# Minibinder variants against a Burkholderiales YfiR family protein

The target is a YfiR family protein from Burkholderiales.

Target sequence: MRHLRVLGLVWALVLNAPAPVQALDELPLKAAIVYNLLLFVQWPDEDRMGPNSALTLCADAGGPLWPHLRALQSRPVRRFRLELREFVPDDGGVAQLCHATLLEDRPARRGVALSGLTIGDGRRADEPGVVIALRPIDGRIGFDVDLSAARAQGLTLSSKVLRLARVVRE

Starting binder sequence: MRALTPAEQRVWDAFIDRFTENLFALLAAADRIGGESGEEARRRLLRDPLDMQNRNLERFQRDLAALQ

Folding the sequences together gives this model.
């Protein structure tokens, strides 16, 4: 059914627009997708987190998505508040505490144990440990889920987000 | 890019709110399509959401441009 009462997900971003506007349209949409994906994830230590405590999203402050992610600061994620943090470059192996980390399609960082929810985009979507891989699908933005990677981090993903995924790997 | 003005922030917030509302409405509609005979319709619903998110994105960009 092409026109149901409910329009679907962000996969449907573009119908045809010529090149110049496409890059700008995609960035706000990608930020919206990232924010909304967080709404369906439960972290293993949530019972120890107080209300309105920070749910941290780490990203590259030099990346093109950063300004849009910054505009999400303090929005609610269930009972928590989103706190955007920039990646700290590798400084001798100190693990950065992030509930979620966005790996944009940029040169790989060094590096090492990412914990929590890793979301990969572009070439970074295929890196080991990525739980949610953003994918171009028929001219739109979709995602795949790796449940084994999610379980390795103690994450629980709502069945609702799994229904939205293109592919769910066991 | 510099921080959004309060007016730009309100336009951004409206876009995100509409996005989230549309997503949850889609999921609720998919839940109402029953039976295995509806499985393909549910899949298409969840994969082909275009018109409303496109209109939401276009509205956002139009509203943002009007502030600049």
């Amino acid at each position: 059914m092409r026109h149901l009462r409910v329009l679907g997900l962000v996969w449907a971003l573009v119908l045809n627009a010529p090149a110049p506007v496409q890059a700008l349209d995609e960035l706000p949409l990608k930020a919206a997708i990232v924010y909304n994906l967080l709404l369906f994830v439960q972290w293993p230590d949530e019972d120890r987190m107080g209300p309105n405590s920070a749910l941290t999203l780490c990203a590259d402050a030099g990346g093109p998505l950063w300004p849009h992610l910054r505009a999400l600061q303090s929005r609610p994620v269930r009972r928590f508040r989103l706190e955007l943090r920039e990646f700290v470059p590798d400084d001798g192996g100190v693990a950065q505490l992030c509930h979620a980390t966005l790996l944009e399609d940029r040169p790989a960082r060094r590096g090492v144990a990412l914990s929590g929810l890793t979301i990969g985009d572009g070439r970074r979507a295929d890196e080991p440990g990525v739980v949610i891989a953003l994918r171009p699908i028929d001219g739109r933005i979709g995602f795949d889920v790796d449940l084994s990677a999610a379980r390795a981090q103690g994450l629980t993903l709502s069945s609702k987000v799994l229904r939205l995924a293109r592919v769910v790997r066991e | 890019m510099r921080a959004l003005t309060p007016a730009e922030q309100r336009v951004w917030d409206a876009f995100i709110d509409r996005f989230t509302e549309n997503l949850f409405a889609l999921l609720a509609a998919a839940d109402r399509i029953g039976g295995e005979s509806g499985e393909e319709a549910r899949r298409r619903l969840l994969r082909d959401p275009l018109d409303m998110q496109n209109r939401n994105l276009e509205r956002f960009q139009r509203d943002l441009a009007a502030l600049q």

All structures here are modeled, and every effect on binding is a prediction rather than a measurement.

## Helix 1 and its neighbors

T20Y is predicted to destabilize the complex severely relative to the starting design, which serves as the template. In helix 1 of the binder, Thr20 hydrogen-bonds to target Asn36; with tyrosine there, the binder has no reliable placement. The ring is probably too large for the site.

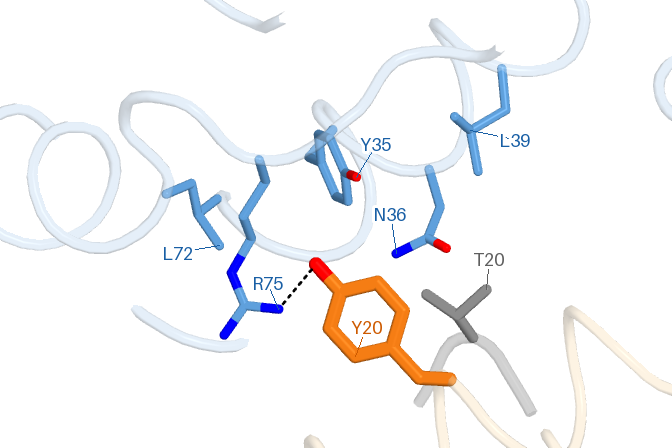
T20Y is shown with the old side chain in gray, the new one in orange, and target Tyr35, Asn36, Leu39, Leu72 and Arg75 in blue. Each close-up shows one of several predicted models, with close polar atoms joined by dashes; some don't hold up in repeat predictions, and the text doesn't count them.

I16M+L23Q+N54P is predicted to be highly damaging. In the template, binder Ile16 rests against target Ala32, Tyr35, Leu72 and Arg75, and binder Leu23 against target Asn36, Phe40 and Leu164. The variant finds no dependable pose. A more flexible side chain at 16, a polar amide at 23 or a proline breaking helix 2 could each be responsible.

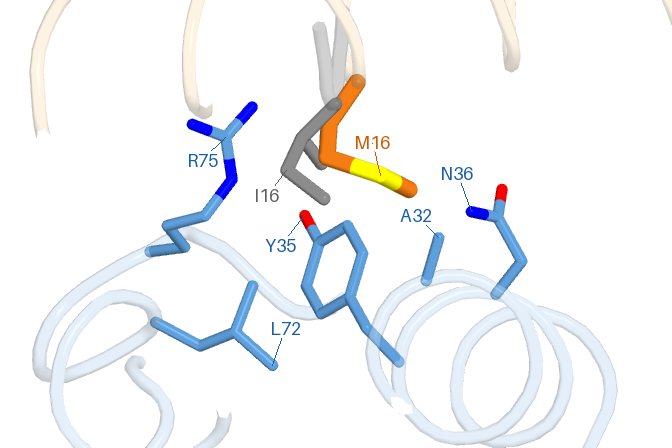
I16M appears among target Ala32, Tyr35, Asn36, Leu72 and Arg75, with the variant overlaid on the template's pose.

For M1I+M52F+Q53V, the prediction is a less stable complex. Binder residue 1 still touches target Pro67, binder residue 52 makes no lasting contact in either form, and the new Val53 in helix 2 reaches target Leu29. These contacts do not explain the decline.

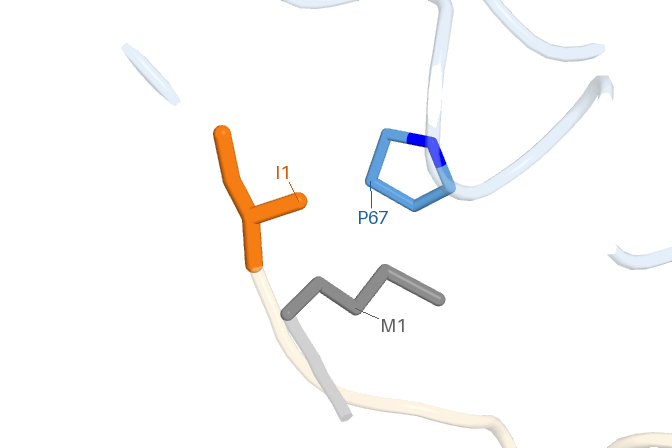
M1I is shown beside target Pro67.

F15M+D31G+L46E is predicted to destabilize the complex greatly. The template's Phe15 lies against target Pro28 and Ala32, its Asp31 forms a salt bridge with target Arg163, and its Leu46 grazes target Leu164. The variant cannot be placed with confidence. It removes an aromatic ring and a charge pair while putting a charge near a leucine, and these effects cannot be separated here.

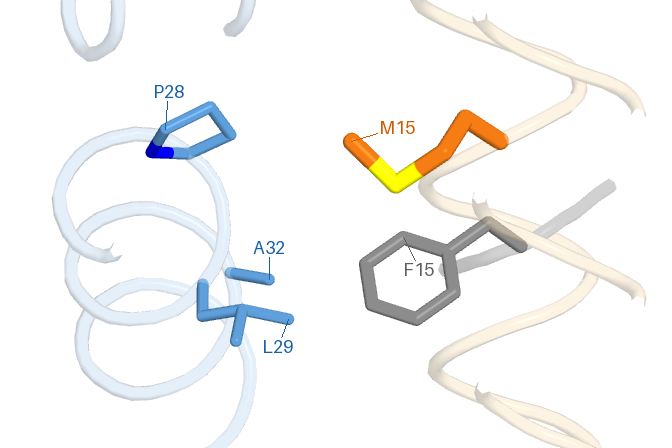
F15M is drawn with target Pro28, Leu29 and Ala32.

## The N-terminal loop

M1P is predicted to be tolerated, with no clear gain, so the template stays. Proline meets target Pro67 as methionine does, suggesting that this contact does not need a long side chain.

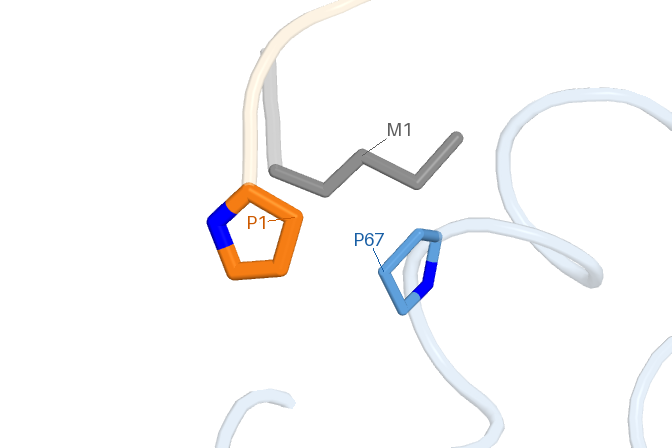
M1P is shown next to target Pro67.

L4F is predicted to stabilize the complex and is carried forward into the template. Binder Leu4 only brushes target Ala71, whereas Phe4 settles against it. The larger, flat ring plausibly closes a gap over the small alanine side chain.

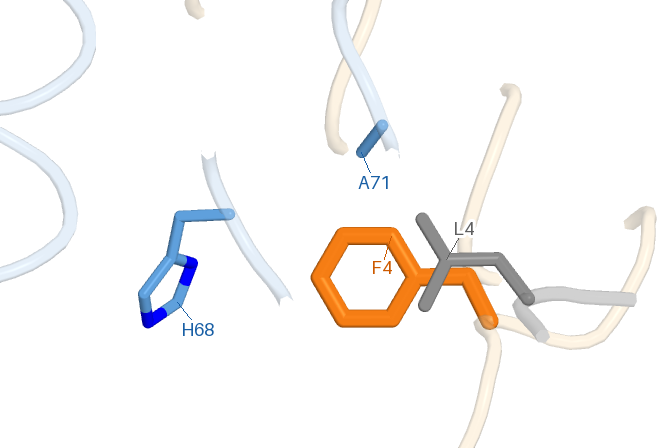
L4F appears with target His68 and Ala71.

## Along the length of helix 1

L27V is predicted to leave stability about unchanged and is not retained. Binder Leu27 contacts target Phe40, Lys160 and Leu164, while the shorter valine keeps Phe40 and Lys160. Reaching Leu164 from this position seems dispensable.

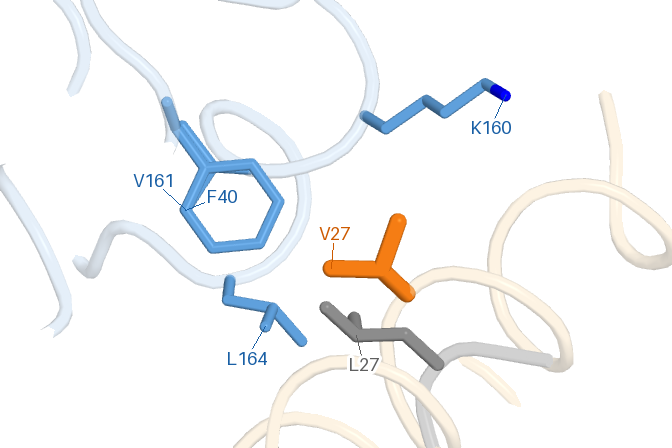
L27V is shown among target Phe40, Lys160, Val161 and Leu164.

F15M alone is predicted to be tolerated, though it is not adopted. The binder takes a different pose, in which the ring's packing against target Pro28 and Ala32 gives way to a faint contact between Met15 and target Arg78. The result therefore does not show that methionine can do phenylalanine's job. It does suggest that F15M was not the sole cause of the damage in F15M+D31G+L46E.

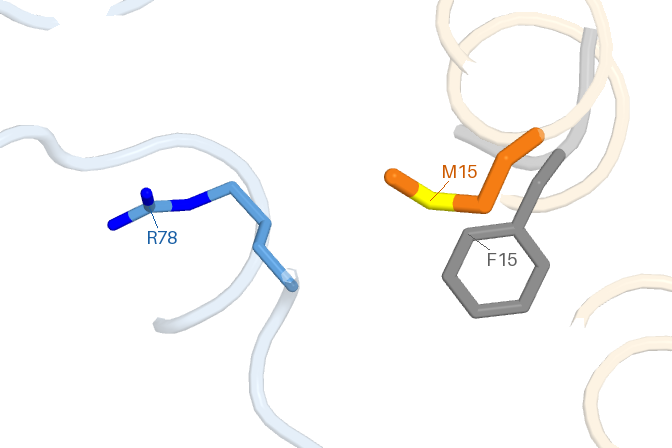
F15M appears near target Arg78, with the old binder superimposed on the new pose.

R32D is predicted to be neutral and is left out of the template. Neither side chain holds a contact with the target, although elsewhere binder Leu23 gains packing against target Leu164. Lying outside the interface is probably what lets this position accept a charge reversal.

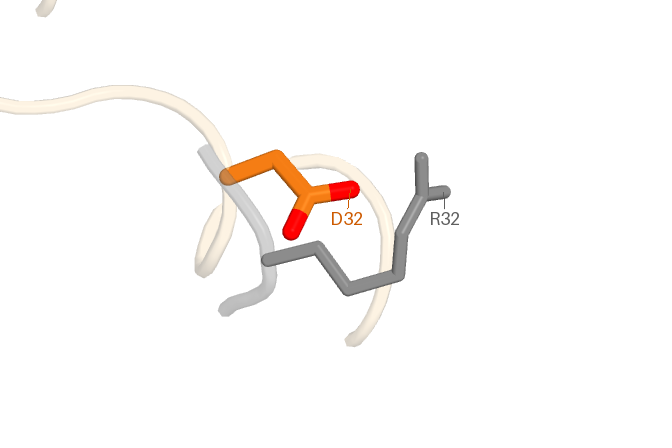
R32D is shown with no target residue close enough to draw.

A large destabilization is predicted for W12L. Binder Trp12 nestles among target Pro28, Ala31, His68, Ala71 and Leu72 and hydrogen-bonds to the Ala71 backbone. Leucine cannot make that bond and no longer reaches Ala31 or Leu72. The binder's loop also rearranges its contacts, with Phe4 leaving target Ala71 for Pro67 and His68, while binder Gln9 and Leu57 lose target Ala71 and Pro28, respectively. The indole appears to anchor this whole end of the interface.

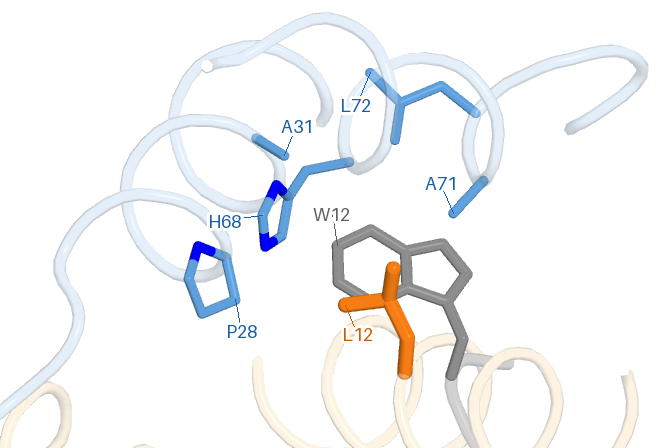
W12L is drawn among target Pro28, Ala31, His68, Ala71 and Leu72.

T20S is predicted to be damaging. Serine preserves the hydrogen bond to target Asn36, so the contacts alone do not account for the loss. Threonine's methyl group may fill a little space or help orient the hydroxyl.

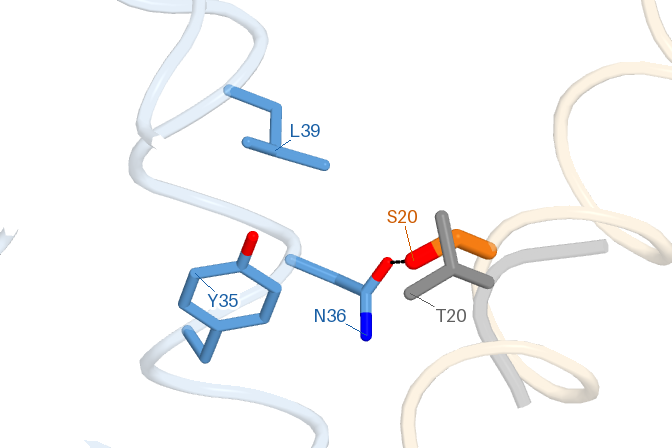
T20S is shown with target Tyr35, Asn36 and Leu39.

L23F+A30D+N54K is predicted to be tolerated without benefit, and the template is unchanged. Binder Phe23 keeps leucine's contacts with target Asn36 and Phe40 and adds Ile33, Val161 and Leu164. Binder Asp30 forms a salt bridge with target Arg163, which alanine only skims, while Lys54 in helix 2 gives up asparagine's marginal contacts with target Leu24 and Arg140. The added contacts bring no net predicted gain, possibly because the substitutions offset one another.

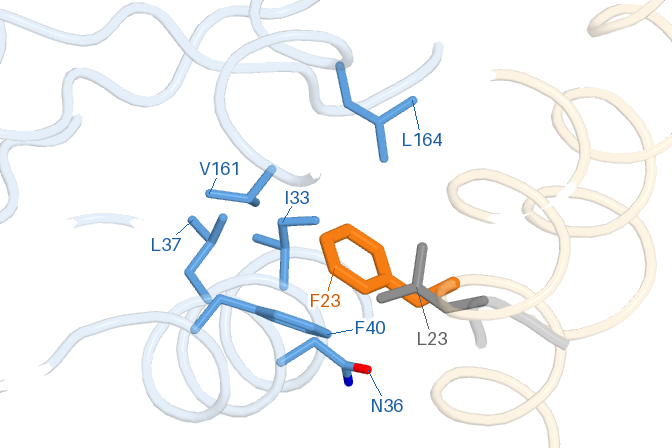
L23F appears among target Ile33, Asn36, Leu37, Phe40, Val161 and Leu164.

## Helix 2 and the N-terminal end of the interface

W12S+D51Y+Q61R is predicted to be severely damaging. Of the tryptophan's network, binder Ser12 retains only a glancing contact with target Ala71. In helix 2, Tyr51 loses the salt bridge that Asp51 makes with target Arg140, while Arg61 leans on target Leu24, which glutamine hardly reaches. Given W12L, losing the indole is a likely contributor, although its share is not isolated.

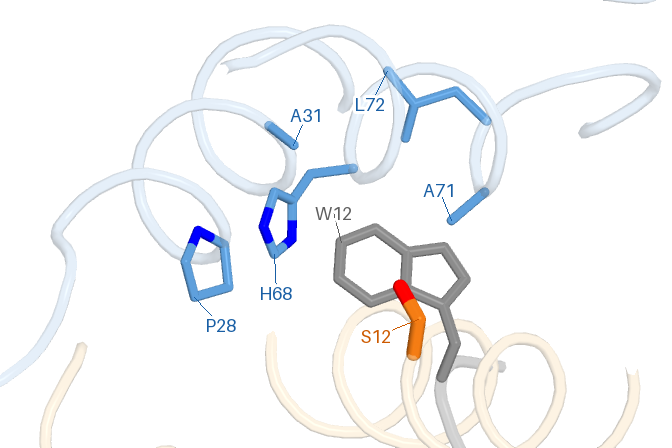
W12S is shown with target Pro28, Ala31, His68, Ala71 and Leu72.

M1P+P49F+N54K is predicted to be advantageous, and all three substitutions join the template. Binder Met1 only grazes target Pro67 in the Phe4 template, whereas Pro1 packs against it and makes a backbone hydrogen bond to target Arg70. In helix 2, residue 49 has no persistent target contact before or after, and residue 54 trades faint contacts with target Leu24 and Arg140 for one with Val21. A stiffer terminus or the removal of a helical proline might help. Since M1P alone is neutral in the starting design, no single substitution can take the credit.

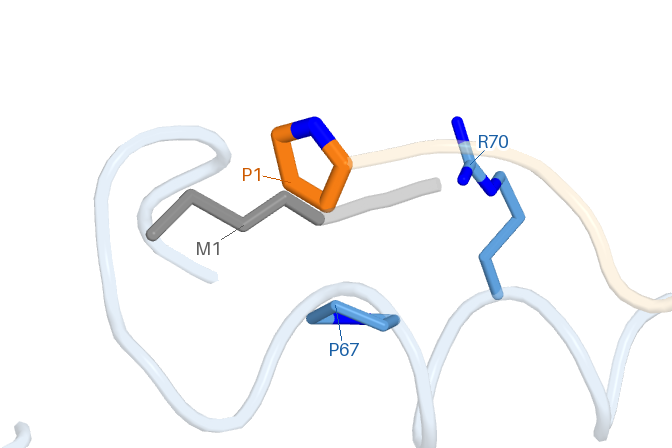
M1P is drawn beside target Pro67 and Arg70.

F4L+L50M+L57F is predicted to destabilize the complex. Binder residue 4 still meets target Ala71, and binder residue 57 still covers target Asp25, Pro28 and Leu29. Met50 in helix 2 exchanges leucine's packing against target Arg140 for a slight touch on Ile141, and binder Trp12 loses target Ala31 and Leu72. Undoing L4F and loosening the tryptophan's fit are plausible causes.

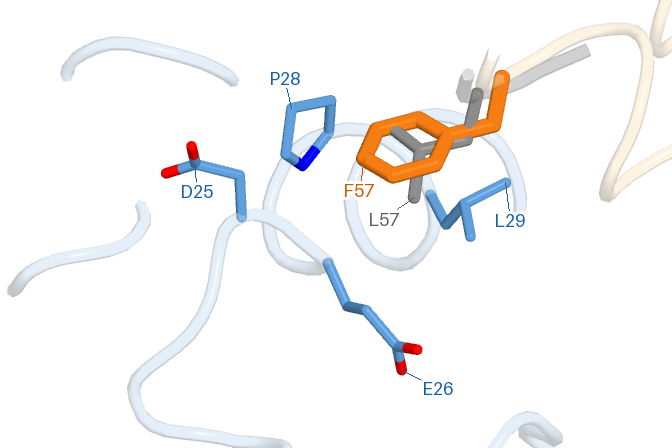
L57F appears with target Asp25, Glu26, Pro28 and Leu29.

## The center of helix 1

With F15I+D31Q+R47W, the complex is predicted to be far less stable. The template's Phe15 covers target Pro28, Leu29 and Ala32, but Ile15 holds no steady contact. Uncharged Gln31 on the binder loses the salt bridge to target Arg163. Although binder Trp47 gains contacts with target Ile137 and Arg140, the pose shifts, separating binder Trp12 from target Ala31 and binder Phe60 from target Pro28. The new packing apparently cannot make up for these losses.

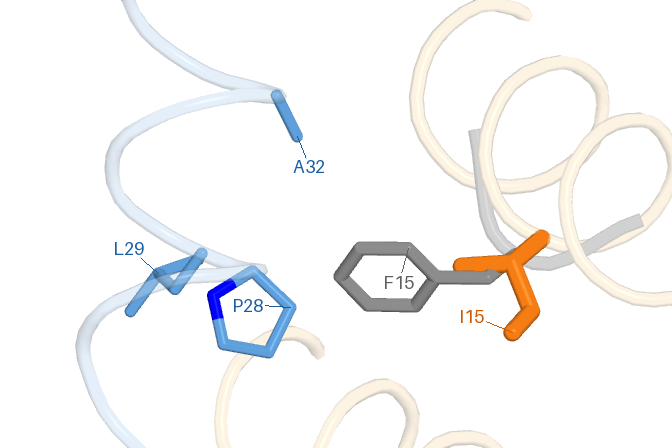
F15I is shown against target Pro28, Leu29 and Ala32.

I16V+F19R+L46A is predicted to be very damaging. In the template, binder Phe19 sits on target Leu29, Ala32, Ile33 and Asn36; the variant yields no trustworthy pose. Burying arginine on that largely nonpolar surface is probably costly. Shortening binder Ile16, which packs on the adjacent patch, and binder Leu46, near target Leu164, may add to the cost.

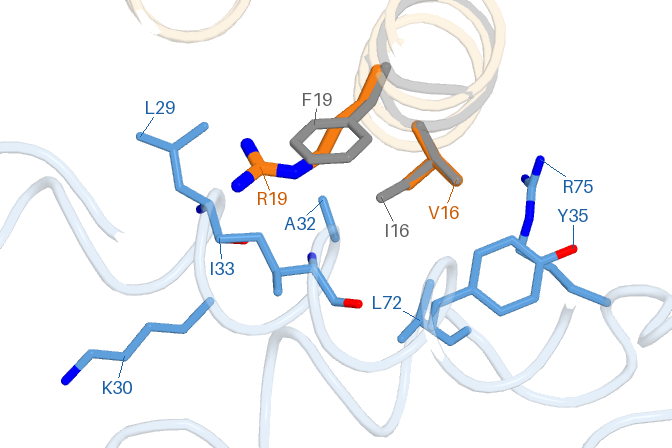
F19R and I16V appear with target Leu29, Lys30, Ala32, Ile33, Tyr35, Leu72 and Arg75, with the variant overlaid on the template's pose.

T20M is predicted to destabilize the complex sharply. Methionine lacks the hydroxyl that bonds to target Asn36, and no reliable bound arrangement emerges. Together with the tyrosine and serine variants, this suggests a tight site suited to both the shape and the polarity of threonine.

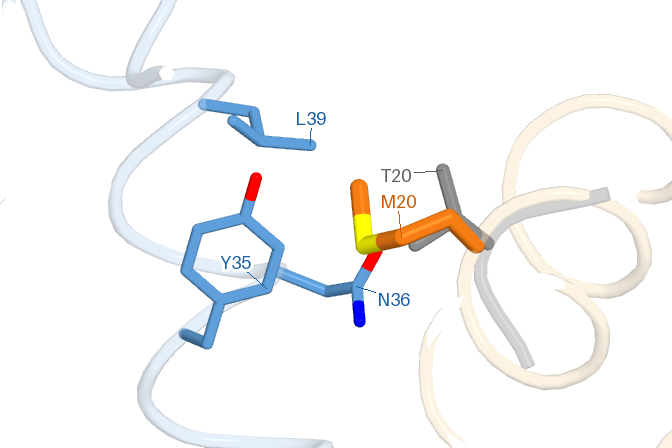
T20M is drawn with target Tyr35, Asn36 and Leu39, with the variant superimposed on the template's pose.

## The interface as a whole

The best design in the series carries M1P+L4F+P49F+N54K and is predicted to form a much more stable complex than the starting design, with a confidently modeled interface.

Final binder sequence: PRAFTPAEQRVWDAFIDRFTENLFALLAAADRIGGESGEEARRRLLRDFLDMQKRNLERFQRDLAALQ

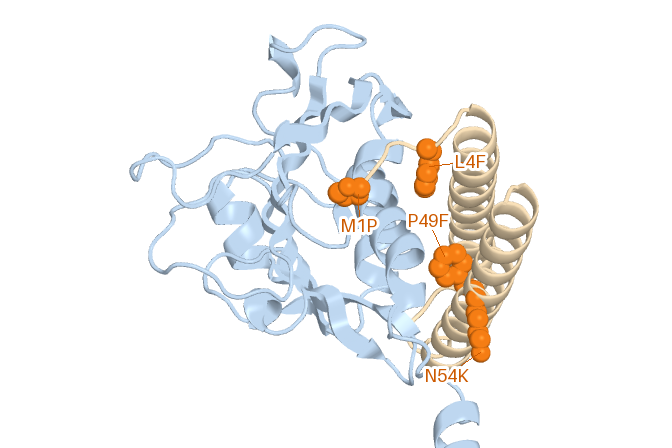
The whole final complex shows the target in pale blue and the binder in pale orange, with side chains that differ from the start as orange spheres.

The predictions favor a binder whose first helix presents a mostly hydrophobic face. The clearest requirements are tryptophan at 12, for packing and a hydrogen bond to the backbone of target Ala71, and threonine at 20, opposite target Asn36. Binder Phe15, Ile16 and Phe19 cover the surface around target Ala32, although the case for keeping them rests mainly on contacts and combined substitutions. Nonpolar side chains at 23, 24 and 27 cover target Phe40, with some latitude in size at 23 and 27.

Around this core, the models favor phenylalanine at 4 against target Ala71, and Pro1, Phe49 and Lys54 as a set. They place acidic binder residues opposite the target's arginines: Asp13 and Asp17 at Arg75, Asp31 at Arg163, and Asp51 at Arg140. Helix 2 adds nonpolar cover over target Pro28 through Leu57 and Phe60.

The predictions argue against shrinking binder Trp12 and against either enlarging or trimming Thr20. With less certainty, they also disfavor polar or charged residues at 19 and 23, proline in the middle of helix 2, and removal of the salt bridges at 31 and 51.